# Antibody variants against an ABM domain-containing protein

Target, an ABM domain-containing protein: MFVVNASFETEKKFEERLKQKAKKNKTEIEEAKGNLSFECWKKDSADKVEYIFVSKWEEKQFFQAWISREEHVNEHKEANKKKTKAFSEAMEIKKTLRFYEAVEEDILS

Starting antibody Fv, with heavy and light chains each numbered sequentially: VH: QVQLVQSGAEVKKPGASVKVSCKAFGYTFTSNFIHWVRQAPGQGLEWVGWIFPKLGNTRYAQKFQGRVTMTRDTSISTAYMELSRLRSDDTAVYYCARRERGPHAYLDSWGQGTMVTVSS VL: DIQMTQSPSSVSASVGDRVTIACQASQYIDNDLNWYQQRPGKAPQLLIYAASNLQSGVPSRFSGSGSGTDFTLTINSLQPEDFATYYCQQSYRSRWTFGGGTKLEIK

Backbone model:
């Protein structure tokens, strides 16, 4: 089992956009071949908010196939945003990816 | 040899619930998906959802979301599908099927089917 | 959801004929397309997986082709035991869908 931790951190005033990102990603990730689960966790700090997307996959290659397709879709969407997002909103998101393999149950017993 | 053995036929009234069982033989139950597929009389196959027995997590077709619950008992290698608030158009044969492990996903072994009849 | 459209809905053919059944996906599904055979009163059985791979024990007169959105199942030299209904099914998404089926009748 392959586990992905995707962290998205931004200013609190932009939290609603992280919520919409979480809703969209939940739908897209749960539809992906090889996905087992999706969870979203939140952490508040003084001036920032962090959303962590935790997804579990049957195997690493299913995540790799999904993220490669998702990157192409996002590139197209970013190009369209430049055309339609008139911009005055300076939202910065710090994205961090971490990858894990589940430790086998017999090791933990 | 992989074998899936389902519970017997059921007759229900509208508004009731039904729970169908599927006992697995000849493979590692917890490491493979169980899918549920139904077929109304004279109609095609309709995917209901899957359960992954190791984790107990599920995915359902949107049409059944909120009415179907899939569970399992790993101690007896048995999967269950419960459908609530039954309607006459839920009358169908309900199949369980195993998804074989590998780079491609398909249903390589099927149960014999369970007829569920919903009549007023 | 990805919709799967089969054509024709039924076909009549003679023993020895070549039969081709089409399946079209509403969006790109790569080669994540399976074919099942269902004889009357029986559970479905896997014929072909990943568009073109024959399941063990399936006669070589069955073949599958296609990728993307358009797929075909071909039966060369139709035999009497091939009287059945055939279903395509996509596994590209976590939520699966079947085609409407094609009933093959022997003349």
């Amino acid at each position: 089992m392959f586990v992905v931790n995707a962290s998205f951190e931004t200013e609190k005033k932009f939290e609603e956009r992280l919520k919409q990102k979480a809703k969209k990603n939940k739908t897209e990730i749960e539809e992906a071949k090889g996905n087992l689960s999706f969870e979203c966790w939140k952490k508040d700090s003084a001036d920032k908010v962090e959303y962590i997307f935790v997804s579990k996959w049957e195997e690493k290659q299913f995540f790799q196939a999904w993220i490669s397709r998702e990157e192409h879709v996002n590139e197209h969407k970013e190009a369209n945003k430049k055309k339609t997002k008139a911009f005055s909103e300076a939202m910065e998101i710090k994205k961090t990816l971490r990858f894990y393999e589940a430790v086998e149950e017999d090791i933990l017993s | 040899q992989v074998q899936l053995v389902q519970s017997g036929a059921e007759v229900k009234k509208p508004g009731a619930s039904v729970k169908v069982s599927c006992k697995a033989f000849g493979y590692t139950f917890t490491s493979n998906f169980i899918h549920w597929v139904r077929q109304a009389p004279g109609q095609g196959l309709e995917w209901v959802g899957w359960i992954f027995p190791k984790l107990g997590n599920t995915r359902y077709a949107q049409k059944f979301q909120g009415r179907v619950t899939m569970t399992r008992d790993t101690s007896i290698s048995t999967a269950y599908m419960e459908l609530s608030r039954l309607r006459s158009d839920d009358t169908a044969v309900y199949y369980c099927a195993r998804r074989e492990r590998g780079p491609h996903a398909y249903l390589d072994s099927w149960g014999q089917g369970t007829m569920v009849t919903v009549s007023s | 959801d990805i919709q799967m459209t089969q054509s024709p809905s039924s076909v009549s053919a003679s023993v020895g004929d070549r039969v081709t059944i089409a399946c079209q996906a509403s969006q790109y599904i790569d080669n994540d397309l399976n074919w099942y055979q269902q004889r009357p009163g029986k559970a479905p059985q896997l014929l072909i997986y990943a568009a073109s791979n024959l399941q063990s024990g399936v006669p070589s007169r069955f073949s599958g082709s296609g990728s993307g959105t358009d797929f075909t199942l071909t039966i060369n030299s139709l035999q009497p035991e091939d009287f059945a209904t055939y279903y395509c099914q996509q596994s590209y998404r976590s939520r699966w869908t079947f085609g409407g089926g094609t009933k093959l009748e022997i003349k």

All structures and binding outcomes here are computed predictions, and none has been measured in an experiment.

## Variant 1

Q: True or false: relative to the starting baseline, L to Y at heavy position 55, Y to E at light 92 and R to N at light 93 would together favor binding.

A: False; they are predicted to disfavor it strongly, so the baseline stays. Originally, heavy L55 grazes target M1 and L36, light Y92 hydrogen-bonds to target R69, and light R93 forms a salt bridge with target E31, though near the like-charged R69. Losing that bridge may matter, but the variant cannot be placed reliably, and no single change can be blamed.

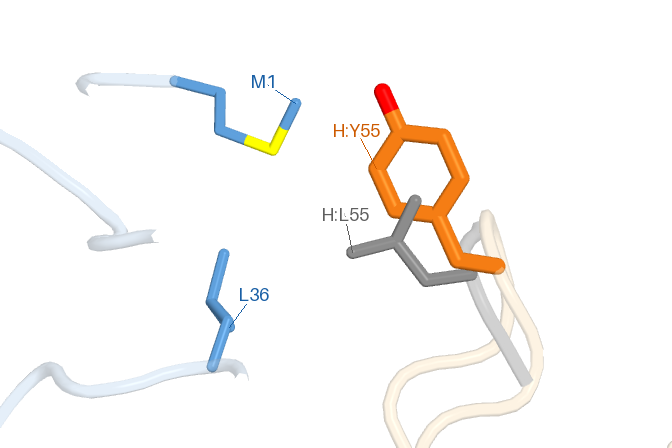
L to Y at heavy 55, overlaid on the baseline pose, with the old side chain gray, the new one orange, and target M1 and L36 blue. These views use one predicted model apiece and draw its polar contacts as dashes; the description keeps to bonds found in a majority of the models.

## Variant 2

Q: Is combining N to D at heavy position 57, R to Y at heavy 59 and R to N at light 95 deleterious to binding?

A: Yes, it is predicted to be highly deleterious, and is dropped. In the baseline, heavy N57 and R59 both hydrogen-bond to the backbone of target L36, and R59 also bonds to target N35 and the E30 backbone. Light R95 only brushes the target. The variant has no dependable pose, plausibly because this network is disrupted.

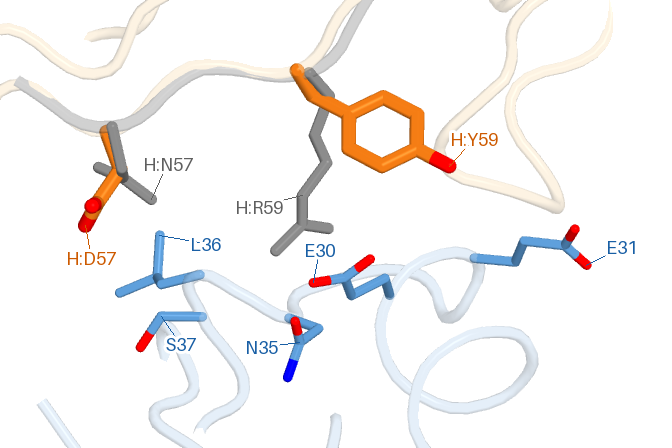
R to Y at heavy 59 and N to D at heavy 57, overlaid on the baseline pose near target E30, N35 and L36.

## Variant 3

Q: Could you let me know whether Y to A at light position 92 tends to improve or spoil binding?

A: It tends to improve predicted binding, and becomes the baseline. Alanine gives up the tyrosine's hydrogen bond to target R69 and only skims target K33. The contacts do not explain the gain; perhaps a small side chain fits more easily here.

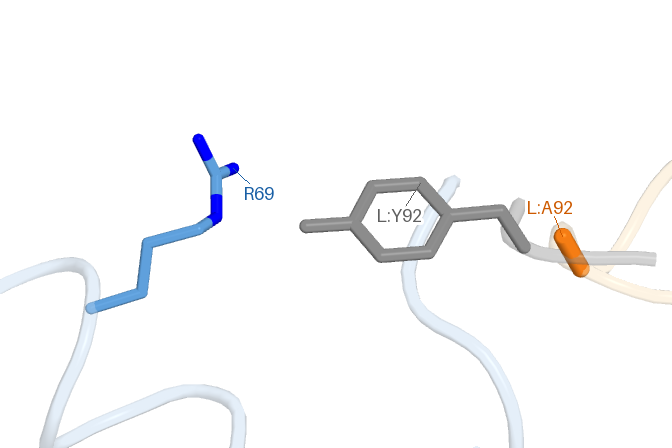
Y to A at light 92, with target R69.

## Variant 4

Q: Tell me if combining K to F at heavy position 54, N to S at heavy 57 and R to H at heavy 59 compromises binding.

A: Yes, modelled binding is compromised, and the baseline stands. Heavy F54 and L55 gain packing against target M1 and L36 respectively, and heavy S57 keeps the bond to the L36 backbone. Heavy H59 still rests against target E30 but lacks arginine's hydrogen bonds, a loss that may outweigh the added packing.

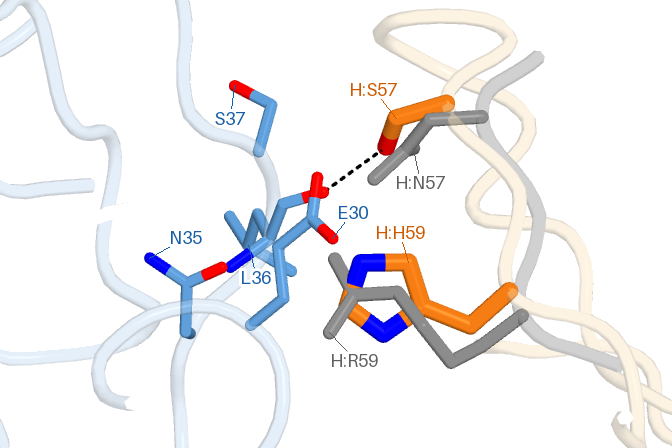
R to H at heavy 59 and N to S at heavy 57, with target E30, N35, L36 and S37.

## Variant 5

Q: How does S to T at light position 91 compare with the baseline in affinity?

A: Its predicted affinity closely matches the baseline, which is retained. Serine and threonine both make only glancing contact with target K33, so the extra methyl group seems to have little to act on.

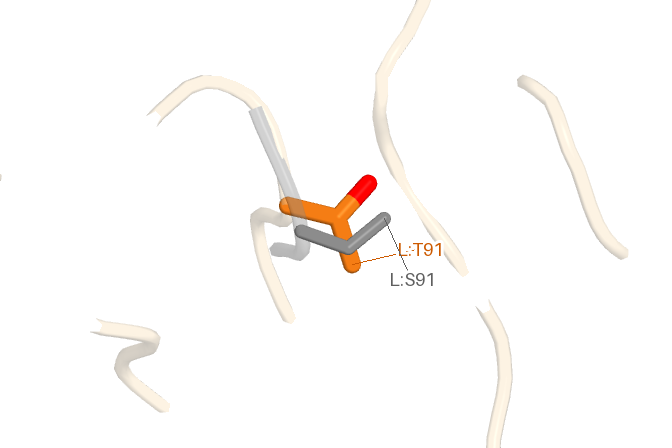
S to T at light 91, with no target residue near enough to draw.

## Variant 6

Q: Will F to W at heavy position 33, W to L at heavy 50 and S to L at light 94 let the antibody engage the target more strongly?

A: No, far less strongly by prediction, so none is kept. In the baseline, heavy F33 and W50 pack against target L36, and light S94 makes a backbone-to-backbone hydrogen bond with target E31. No trustworthy pose emerges for the variant. Reshaping the aromatic surface around L36 or crowding E31 could be responsible.

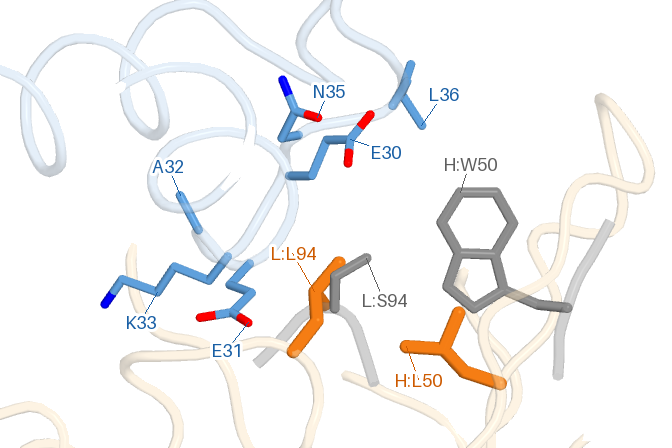
S to L at light 94 and W to L at heavy 50, with target residues including E31 and L36.

## Variant 7

Q: True or false: relative to the baseline, D to Y at light position 32 would favor binding.

A: True, as modelled, and the change is carried forward. Tyrosine loses aspartate's salt bridge with target K33 but still packs against it, while light S91 gains a backbone hydrogen bond to that lysine. An aromatic ring can cover lysine's hydrocarbon stem, which, with the new bond, may more than repay the lost charge pair.

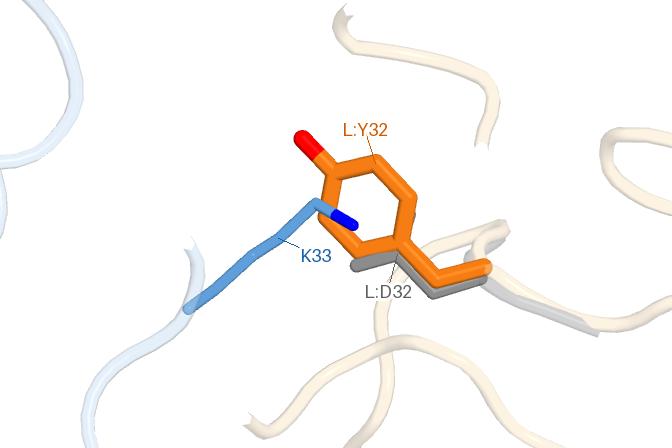
D to Y at light 32, with target K33.

## Variant 8

Q: Is combining F to R at heavy position 33, L to M at heavy 55 and N to L at heavy 57 deleterious to binding?

A: Yes, severely so in the prediction, and the baseline is unchanged. Beforehand, heavy F33 lies against target L36 and E58, and heavy L55 against target M1. The variant's placement is uncertain. Arginine would put a charge beside the nonpolar L36, and leucine's side chain cannot replace the hydrogen bond of heavy N57; either could contribute.

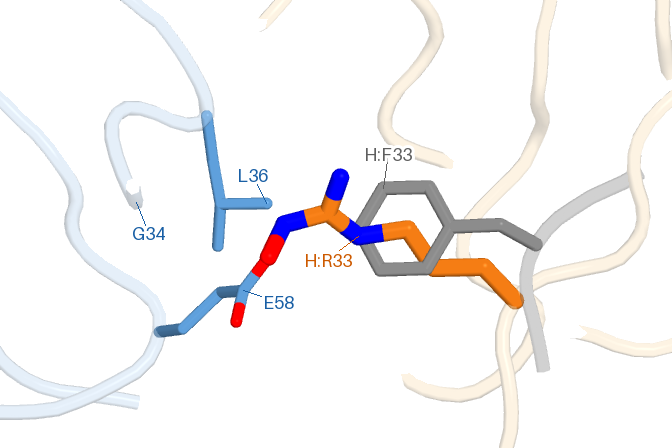
F to R at heavy 33, with target G34, L36 and E58.

## Variant 9

Q: Please let me know whether S to I at light position 91 tends to improve or spoil binding.

A: It is predicted to do neither, so serine stays. The hydrogen bond to target K33 survives, as suits a bond made through the backbone. Heavy L55 picks up packing against target L36 without evident benefit.

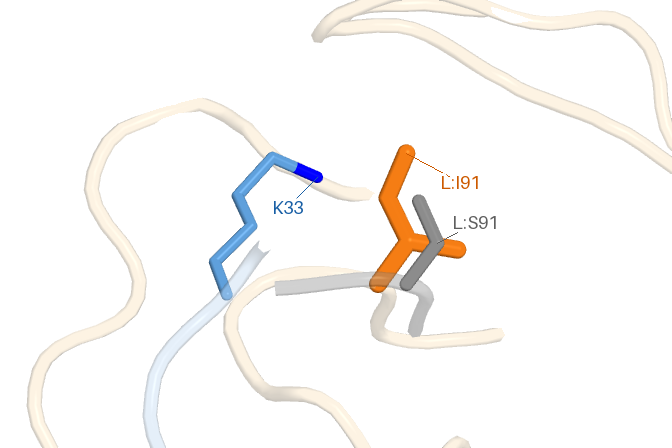
S to I at light 91, with target K33.

## Variant 10

Q: Tell me if F to L at heavy position 33 compromises binding.

A: Yes, predicted binding is compromised, and phenylalanine is kept. Its ring packs against both target L36 and E58, whereas leucine holds only L36. Hydrophobicity alone appears insufficient without the breadth to span both.

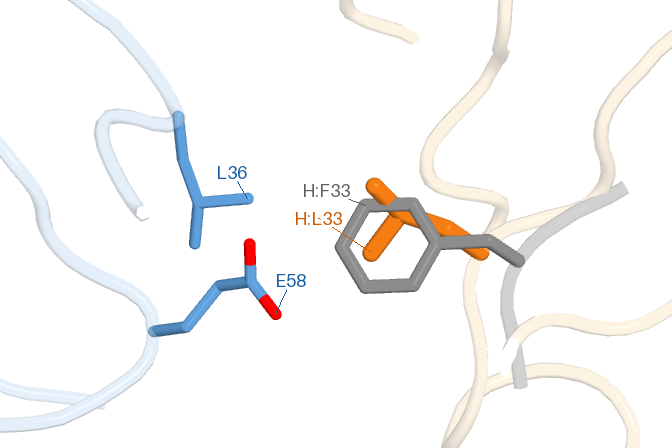
F to L at heavy 33, with target L36 and E58.

## Variant 11

Q: How does R to K at heavy position 59 compare with the baseline in affinity?

A: It falls short in computed affinity and is set aside. Lysine keeps the bond to the target E30 backbone but loses the packing there and the bonds to target N35 and L36. Heavy K54 also stops packing against target E105. Since the charge is conserved, arginine's branched, multi-donor tip is probably what counts.

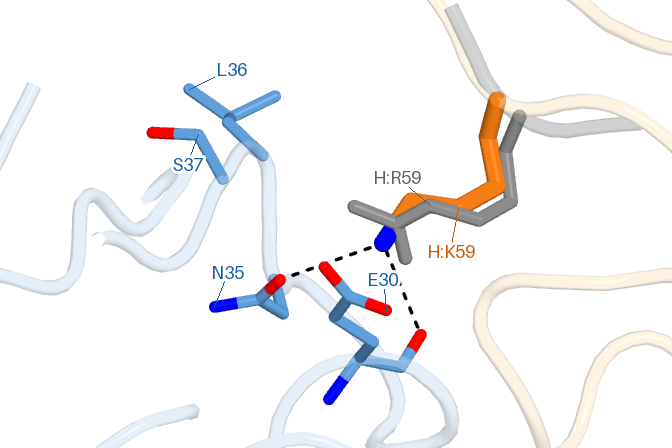
R to K at heavy 59, with target E30, N35, L36 and S37.

## Variant 12

Q: Will Y to R at light position 32 let the antibody engage the target more strongly?

A: No, it is expected to bind far less strongly, so tyrosine stays. The ring packs against target K33, while the arginine variant finds no reliable pose. Repulsion between positive charges is a likely reason, since both aspartate and tyrosine are accepted here.

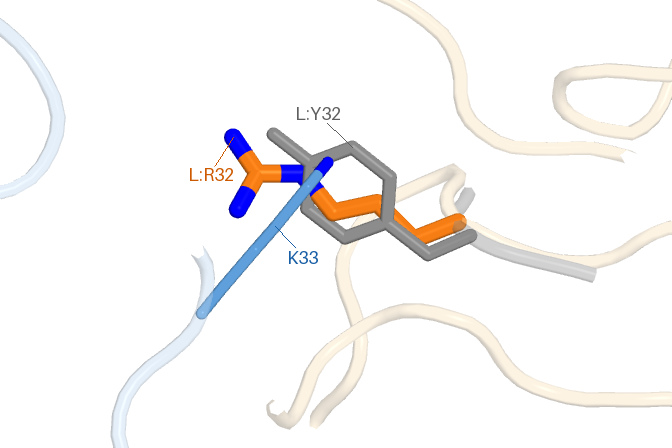
Y to R at light 32, with target K33.

## Variant 13

Q: True or false: relative to the baseline, A to Q at light position 92 would favor binding.

A: False; it is predicted to disfavor binding, and alanine remains. Both residues merely graze target K33, though heavy K54 loses its packing against target E105. The local contacts explain little, but glutamine and tyrosine both trail alanine, suggesting a preference for small size.

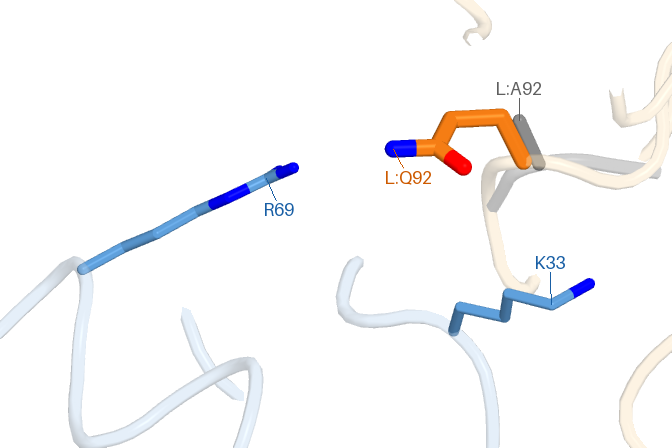
A to Q at light 92, with target K33 and R69.

## Variant 14

Q: Is combining E to R at heavy position 100, A to H at heavy 105 and Y to D at light 32 deleterious to binding?

A: No; it is predicted to be advantageous, and all three changes enter the baseline. Where heavy A105 hardly reaches target K33, histidine packs against target K33 and F62 and hydrogen-bonds to E58. Heavy R100, like the glutamate before it, makes no lasting contact, but its CDR-H3 neighbors R101 and G102 gain contacts with target E58.

Light D32 restores the salt bridge to target K33, while light S91 loses its bond there and light S94 loses its packing against target E31. Closer engagement by CDR-H3 may drive the gain, but no change is isolated, and aspartate ranks below tyrosine when compared alone in variant 7.

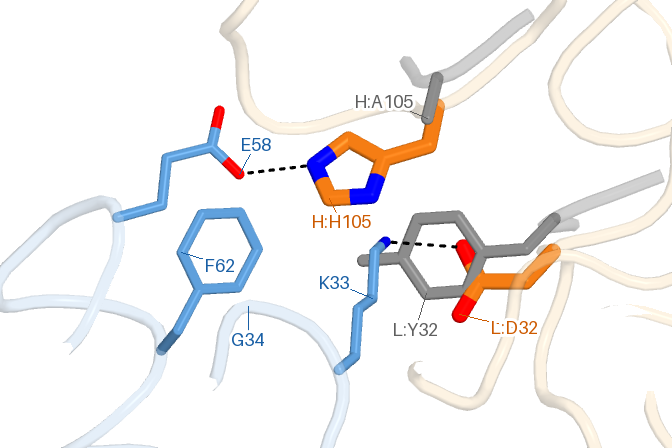
A to H at heavy 105 and Y to D at light 32, with target K33, G34, E58 and F62.

## Variant 15

Q: Could you tell me whether N to Y at heavy position 57 tends to improve or spoil binding?

A: It spoils predicted binding badly and is not adopted. Asparagine hydrogen-bonds to the target L36 backbone, whereas the tyrosine variant cannot be positioned with confidence. Serine keeps that bond in variant 4, so the site probably needs a compact polar group.

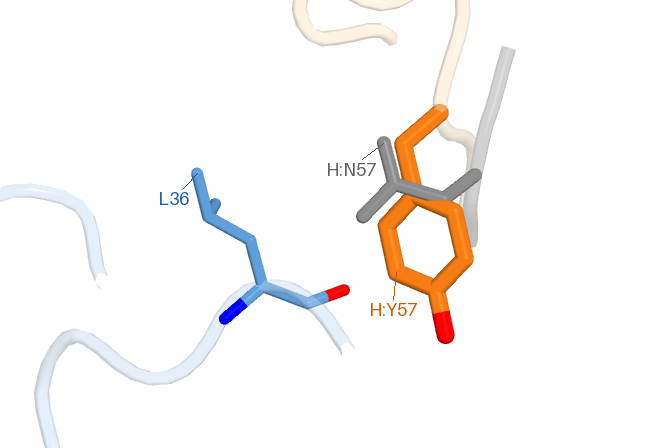
N to Y at heavy 57, with target L36.

## What the target wants from a binder

The best design overall is variant 14: VH: QVQLVQSGAEVKKPGASVKVSCKAFGYTFTSNFIHWVRQAPGQGLEWVGWIFPKLGNTRYAQKFQGRVTMTRDTSISTAYMELSRLRSDDTAVYYCARRRRGPHHYLDSWGQGTMVTVSS VL: DIQMTQSPSSVSASVGDRVTIACQASQYIDNDLNWYQQRPGKAPQLLIYAASNLQSGVPSRFSGSGSGTDFTLTINSLQPEDFATYYCQQSARSRWTFGGGTKLEIK

It differs from the start by Y to A at light 92, E to R at heavy 100 and A to H at heavy 105. Its predicted binding is far better than the start's, with moderate confidence in the modelled interface.

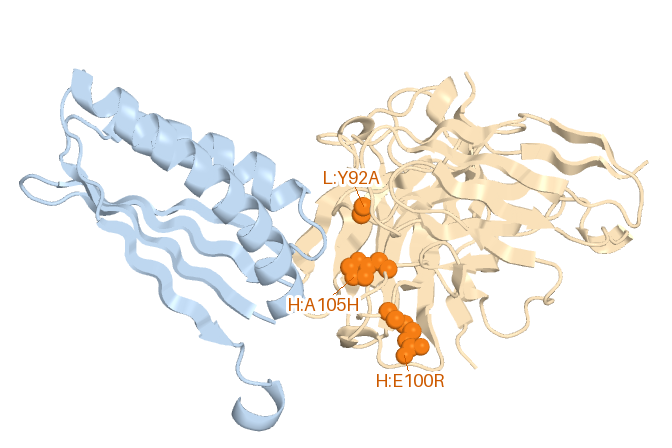
The whole final complex, with the target pale blue, the antibody pale orange and side chains that differ from the start as orange spheres.

The predictions favor aromatic packing around target L36, supplied by heavy F33, W50 and F52, alongside hydrogen bonds to the target backbone from a compact heavy N57, heavy R59 and the backbone of light S94. The target's acidic E58, E59 and E104 pair with positive heavy R99, R101 and K54 respectively, and heavy H105 reaches target K33, E58 and F62. Beside target K33, light 32 suits tyrosine or aspartate. Light 92 does best with alanine among the residues tried, while light 91 tolerates threonine and isoleucine.

The predictions argue against a positive charge at light 32, larger side chains at light 92, a bulky ring at heavy 57, and even the conservative swaps to leucine at heavy 33 or lysine at heavy 59.